Side-chain requirements for an antibody against a Paenibacillus BC1872 family protein

A surface that mixes aromatic and aliphatic side chains with charged ones poses a double problem: a binder must cover the nonpolar groups while leaving the charges either hydrated or suitably paired. The site considered here, on a BC1872 family protein from an unclassified Paenibacillus, is such a surface, and much of it lies in loops. The binder is an antibody Fv with a heavy chain (HC) and a light chain (LC), each numbered sequentially. All structures and effects described here are computed, and none has been confirmed by experiment.

Target sequence: MTQTALTREQVLAMEPGQELDALVAQHVMGWHKGDPWGGAYWVDSDKCLRYEILVFKPSLHINIAWGVGEWFAETGIRGRYAKRLKEVILANKGECSTFDMVHASPADRCKAALLAVLDL

Starting design: VH: EVQLVESGGGLVQPGGSLRLSCAASGFTFLEHSMHWVRQAPGKGLEWVAVIFAYSGNTAYADSVKGRFTISADTSKNTAYLQMNSLRAEDTAVYYCARDLGFDPLIFGYWGQGTLVTVSS VL: DIQMTQSPSSLSASVGDRVTITCRASQDIKNYLAWYQQKPGKAPKLLIYSASTLQSGVPSRFSGSGSGTDFTLTISSLQPEDFATYYCQQRSTYGPTFGQGTKVEIK

Folding the sequences together gives this model.
Amino acid sequence: MTQTALTREQVLAMEPGQELDALVAQHVMGWHKGDPWGGAYWVDSDKCLRYEILVFKPSLHINIAWGVGEWFAETGIRGRYAKRLKEVILANKGECSTFDMVHASPADRCKAALLAVLDL
Amino acid sequence: EVQLVESGGGLVQPGGSLRLSCAASGFTFLEHSMHWVRQAPGKGLEWVAVIFAYSGNTAYADSVKGRFTISADTSKNTAYLQMNSLRAEDTAVYYCARDLGFDPLIFGYWGQGTLVTVSS
Amino acid sequence: DIQMTQSPSSLSASVGDRVTITCRASQDIKNYLAWYQQKPGKAPKLLIYSASTLQSGVPSRFSGSGSGTDFTLTISSLQPEDFATYYCQQRSTYGPTFGQGTKVEIK
Repeated sequence: MTQTALTREQVLAMEPGQELDALVAQHVMGWHKGDPWGGAYWVDSDKCLRYEILVFKPSLHINIAWGVGEWFAETGIRGRYAKRLKEVILANKGECSTFDMVHASPADRCKAALLAVLDL
Repeated sequence: EVQLVESGGGLVQPGGSLRLSCAASGFTFLEHSMHWVRQAPGKGLEWVAVIFAYSGNTAYADSVKGRFTISADTSKNTAYLQMNSLRAEDTAVYYCARDLGFDPLIFGYWGQGTLVTVSS
Repeated sequence: DIQMTQSPSSLSASVGDRVTITCRASQDIKNYLAWYQQKPGKAPKLLIYSASTLQSGVPSRFSGSGSGTDFTLTISSLQPEDFATYYCQQRSTYGPTFGQGTKVEIK
């Protein structure tokens, strides 16, 4: 069986929630699940505790989604992130103004981040 | 604004017990971890314990494991430290601290501290 | 446990001086380091996290650098209100640990 690769269409169709949040943690933040203190945590590649899984909800909370977006400030793909955000908003609303970009939902920001990192 | 107010410190004999409280306000308690950090007179800082408010998960420094219990009452936005089998080396100012949110092991906000003196 | 060793234990400096405090970890902690300021009788205050990121509201004269095992806190132009004890703290493993502190005194 081929491993299921994420497609652009699958990302665009996702609902806000745990599945989208987990994809952001794994693909955008580079975290994986870990159990350093007998709980369920996102840990980084150095096995350092980064976030409690049940509290990391970038698709639902704008402050967390904003923090995900800030990651791109130090990358060579910030322009790709901005382009994908516009595309996500266009897909949802049929138009995308500067206002729409500034006020993009947490979920749209998460989708944009995934599309950007995965180059979809 | 974030506020953390400790109470419950005092003088206690070796082998005794004491319960500290940390009343929190100005933030969403369930989104954060709460910590106790202590400072012996004239000495440096020592992390003691953590509770993750949402899950109830806890962890302890080896020096207090088995003797201290951290807990929280989320309906009151209050963390507690139950200290049993107290020893002279537990004498310290005990600070309550809240995480930065995106990093659960960086202490962004601190209370004023409460003094615990263990003396025969 | 990861031991954090600060240097110097204390220093005296004049207002306007550039002050440098170092912190050494007993093993590689990447950039998982924070700096705190503590004034007498007060709780610690977070200055810097992730080795070099300034906490909101902290004056720009404070900066942090380093990675791996060697880290530096710099005050570019010491002010009277910077008289305090400074602590580094690692968070690369489960149990965070602090350095022993560096006391900065004004000459």

In the starting model, HC W47, V50, F52, A59 and L105 gather around target W37, together with LC Y94. HC S55 and N57 form hydrogen bonds with target E52 and Y41, respectively, while HC Y54 rests against the helical target residues L54 and V55. The third HC loop covers target L49, R50 and Y51, and LC K30 and Y32 meet target D46. Each variant is built from and compared with the reference, meaning the best design so far, which is initially this one.

The first variant combines HC F52R and T58I, and the modelled interaction gets much weaker. In the reference, HC F52 lies against target W37, Y41, L49 and E52, whereas HC T58 only grazes W37. The variant cannot be placed reliably on the target. A long, charged arginine may be hard to accommodate among mostly nonpolar neighbours, even with a glutamate nearby, but the effects of the two replacements cannot be separated.

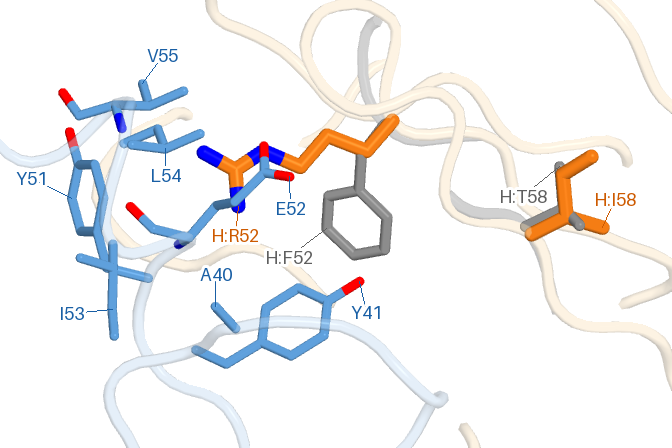
HC F52R and T58I are overlaid on the reference pose near target Y41, Y51 and E52, with old side chains in gray, new ones in orange and target residues in blue. These views use one predicted model apiece and draw its polar contacts as dashes; the text counts only contacts that most of the models share.

With HC F52Y, the modelled interaction gets weaker. Tyrosine retains the ring that contacts target W37, Y41, L49 and E52 and adds only a hydroxyl, yet no dependable pose emerges. The position may lack the room, or the hydrogen-bonding partner, that this extension requires.

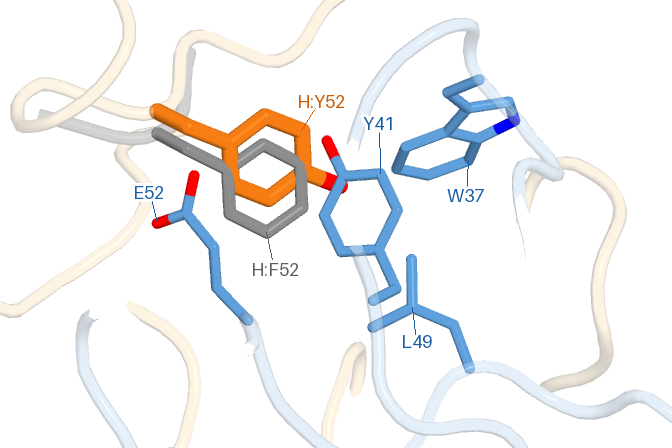
HC F52Y is superimposed on the reference pose beside target W37, Y41, L49 and E52.

LC Y32V weakens the modelled interaction. The tyrosine hydrogen-bonds to target D44 and D46 and lies against D46, C48 and R50. Valine has neither its reach nor a polar side-chain group, so the loss of both packing and hydrogen bonding is a plausible cause, although the variant's placement is too uncertain to show this.

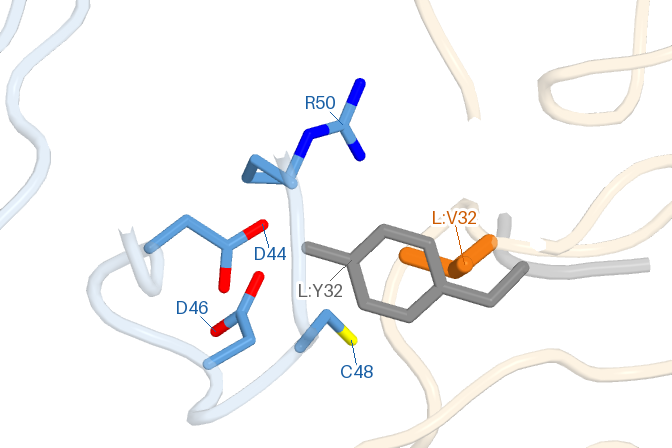
LC Y32V is shown with target D44, D46, C48 and R50.

After HC L105A, the modelled interaction is far weaker. The leucine presses against the indole of target W37, and the alanine variant has no well-defined binding geometry. Cutting the side chain back to a methyl group probably leaves a gap beside this large nonpolar surface.

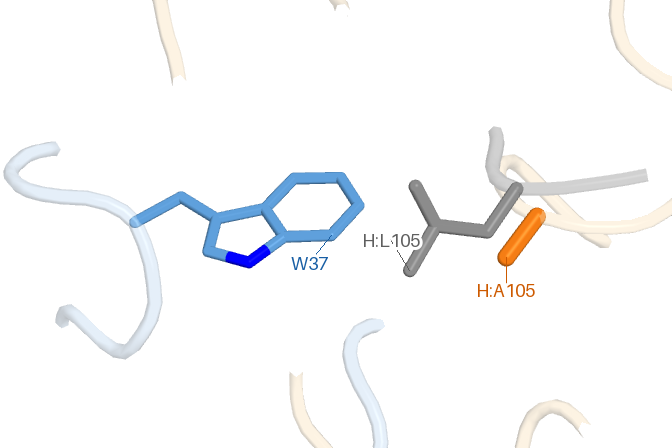
HC L105A is shown next to target W37.

With HC F52N, the modelled interaction gets stronger, and this variant becomes the reference. In place of the phenyl ring's broad packing, the asparagine forms a hydrogen bond with target E52, and the antibody shifts on the site. HC S33 gains a backbone hydrogen bond to the same glutamate, while HC E31 comes to lie against target L54 and forms a salt bridge with target K57. In exchange, HC S55 and N57 lose their hydrogen bonds to target E52 and Y41, and HC Y54 leaves target V55. Taken with the tyrosine and arginine variants, this suggests that position 52 suits a compact polar group, which can engage the carboxylate and let neighbouring residues approach.

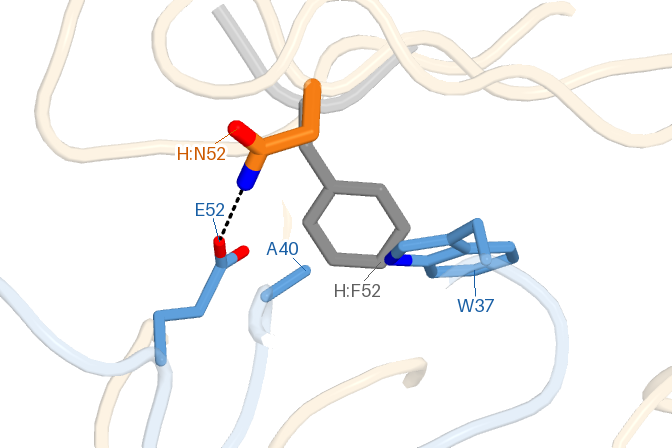
HC F52N is shown near target W37, A40 and E52, with the previous binder superimposed on the new pose.

Combining HC S33D with T58V makes the modelled interaction much weaker. HC S33 now binds target E52 through both backbone and hydroxyl, while HC T58 remains marginal to target W37. No credible arrangement is found for the variant. Aspartate would exchange a hydrogen-bond donor for a negative charge facing a glutamate, a likely source of repulsion, though the valine may also contribute.

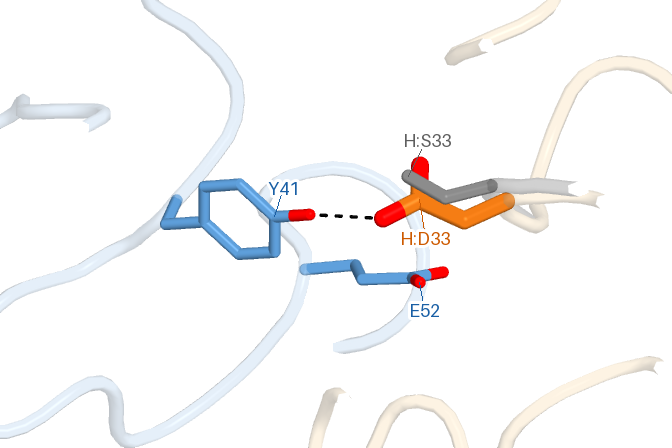
HC S33D is shown with target Y41 and E52.

For HC S33T, the modelled interaction weakens sharply. Threonine could in principle preserve the serine's hydrogen bonds to target E52, but the complex is no longer predicted with confidence. The extra methyl group may crowd the contact or turn the hydroxyl away, implying that size matters here as well as polarity.

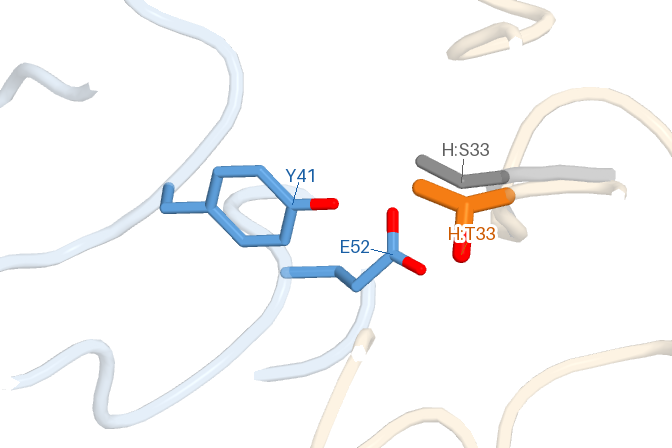
HC S33T is overlaid on the reference pose near target Y41 and E52.

The pair HC T58R and D99L gives a weaker modelled interaction. Position 58 stays peripheral, brushing target G38 instead of W37. HC D99 sits against target E52 despite their like charges, and leucine removes that apparent conflict but makes only glancing contact with target Y41 and E52. Nearby, HC D103 gains packing and a salt bridge with target R50, and HC L105 reaches Y41, but HC P104 loses its packing against target Y41, L49 and R50. The loss of the proline's contacts may outweigh the electrostatic gains, although it cannot be assigned to either replacement alone.

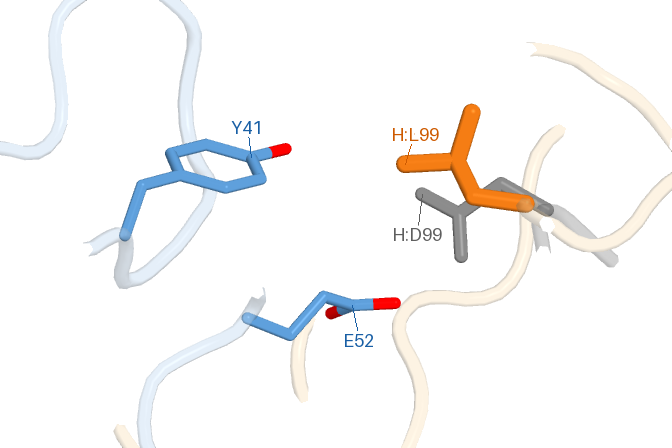
HC D99L is shown beside target Y41 and E52.

HC N57D leaves the modelled interaction far weaker. In the current reference the asparagine merely skims target G38, and the variant has no reliable pose, so the contacts do not explain an effect this large. One possibility is that a carboxylate is costly to desolvate against this uncharged stretch of the target.

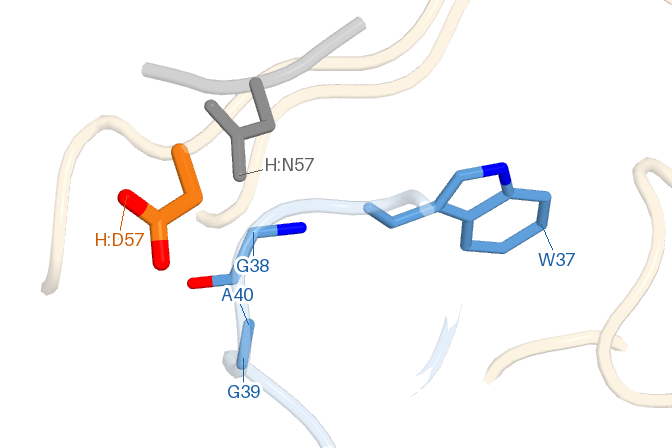
HC N57D is shown near target W37, G38, G39 and A40.

With HC H32W, the modelled interaction gets much weaker. The histidine makes slight contact with target E52 and V55, whereas the tryptophan packs against V55. That added contact does not account for the outcome, but the bulky indole may disturb the loop that presents the adjacent HC S33.

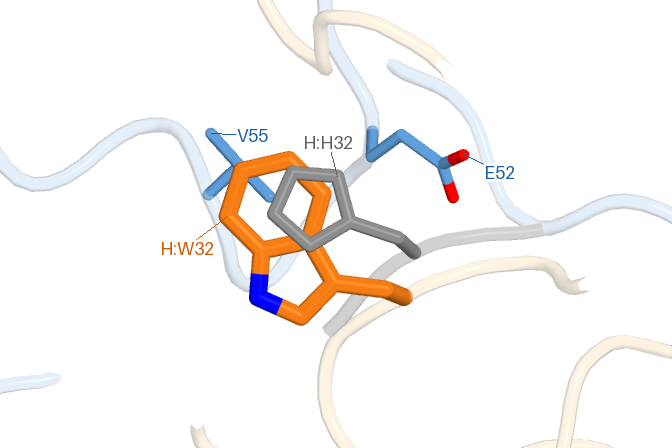
HC H32W is shown with target E52 and V55.

When HC N57D is paired with L105D, the modelled interaction weakens greatly. In the reference, HC N57 is at the fringe of target G38 and HC L105 lies against target L49; the variant's position is unresolved. A charge is chemically ill suited to replace a leucine–leucine contact, but N57D is already very damaging alone, so this variant says little about L105D itself.

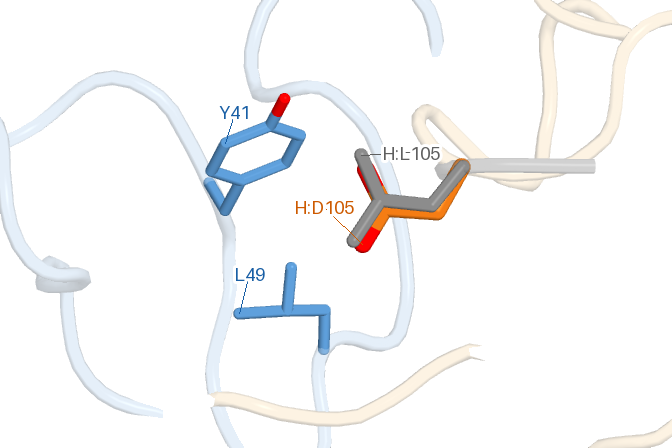
HC L105D is superimposed on the reference pose near target Y41 and L49.

HC N57F together with A59K strengthens the modelled interaction, and both replacements are carried into the new reference. Where the asparagine scarcely reached target G38, the phenylalanine spreads across target P36, W37, G39 and A40. The lysine keeps the alanine's contact with W37, presumably through its methylene groups. HC H35 gains a hydrogen bond to target Y41, HC S55 gains one to the backbone of target G39, and HC W47 packs against W37. HC D99 no longer packs against target E52, and LC K30 loses its salt bridge with target D46. A flat ring is a reasonable match for a surface of proline, tryptophan and small residues, but neither replacement is tested alone, and the gain belongs to the pair.

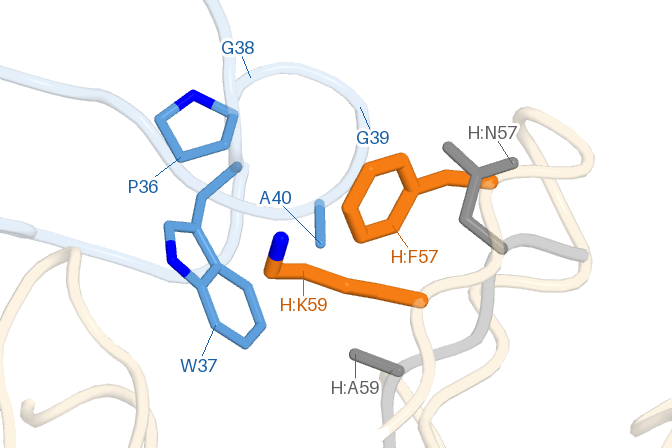
HC N57F and A59K are shown with target P36, W37, G38, G39 and A40.

The modelled interaction becomes far weaker with HC L105F. Phenylalanine contacts the same target residues as leucine does, namely W37, Y41 and L49, and LC K30 recovers its salt bridge with target D46. However, HC Y54 loses a hydrogen bond to target Q18, HC D99 its packing on target Y41, and LC R91 its packing on target L49. The larger ring may wedge the surfaces apart. Since alanine is also poorly tolerated, this space appears closely matched to leucine.

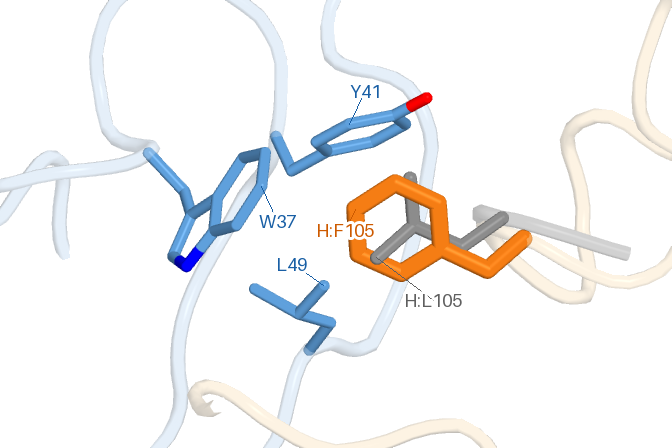
HC L105F is shown among target W37, Y41 and L49.

Introducing HC F57L and P104R makes the modelled interaction much weaker. In the reference, HC F57 covers target P36, W37, G39 and A40, and HC P104 nestles against target Y41, L49, R50 and Y51. The variant yields no trustworthy placement. Leucine offers less flat surface than phenylalanine, and arginine would both remove the proline's backbone constraint and bring a positive charge near target R50. Either could be responsible.

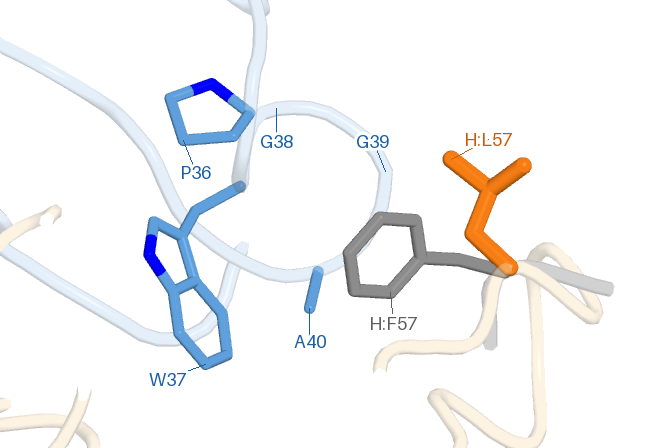
HC F57L is overlaid on the reference pose beside target P36, W37, G38, G39 and A40.

With HC L30V and LC G95L, the modelled interaction is essentially unchanged, and the reference is retained. Both before and after replacement, HC position 30 only grazes target L54, and LC position 95 only grazes target W37. LC K30 regains its salt bridge with target D46, while LC T93 loses its packing against W37. These differences may offset each other, and both replaced positions seem peripheral.

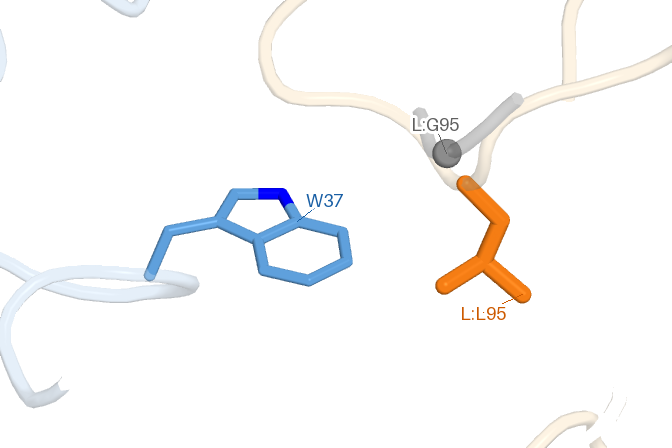
LC G95L is shown near target W37.

The best design overall carries HC F52N, N57F and A59K. Its modelled interaction is much stronger than that of the starting design, and its interface is predicted with moderate confidence.

Final design: VH: EVQLVESGGGLVQPGGSLRLSCAASGFTFLEHSMHWVRQAPGKGLEWVAVINAYSGFTKYADSVKGRFTISADTSKNTAYLQMNSLRAEDTAVYYCARDLGFDPLIFGYWGQGTLVTVSS VL: DIQMTQSPSSLSASVGDRVTITCRASQDIKNYLAWYQQKPGKAPKLLIYSASTLQSGVPSRFSGSGSGTDFTLTISSLQPEDFATYYCQQRSTYGPTFGQGTKVEIK

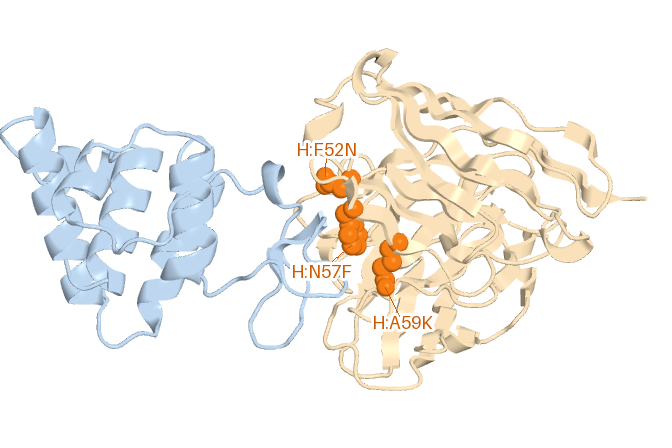
The final complex is shown with the target in pale blue, the binder in pale orange and the side chains that differ from the start as orange spheres.

For this target, the predictions favor a closely fitted nonpolar cover over W37, Y41 and L49, next to small hydrogen-bond donors directed at E52. The cover draws on leucine at HC 105, proline at HC 104 and the framework HC W47, and extends over the target's P36–A40 segment through phenylalanine at HC 57, supported here in combination with lysine at HC 59. Target E52 is best served by serine at HC 33 and asparagine at HC 52. Around these, HC E31 pairs with target K57, HC H35 hydrogen-bonds to target Y41, and tyrosine is preferred to valine at LC 32, beside target C48. The predictions disfavor aspartate at HC 57 and probably at HC 33, added bulk at HC 32 and 33, long or aromatic side chains at HC 52, and either shrinking or enlarging the leucine at HC 105. They also suggest that a new salt bridge is poor compensation for disturbing the central packing.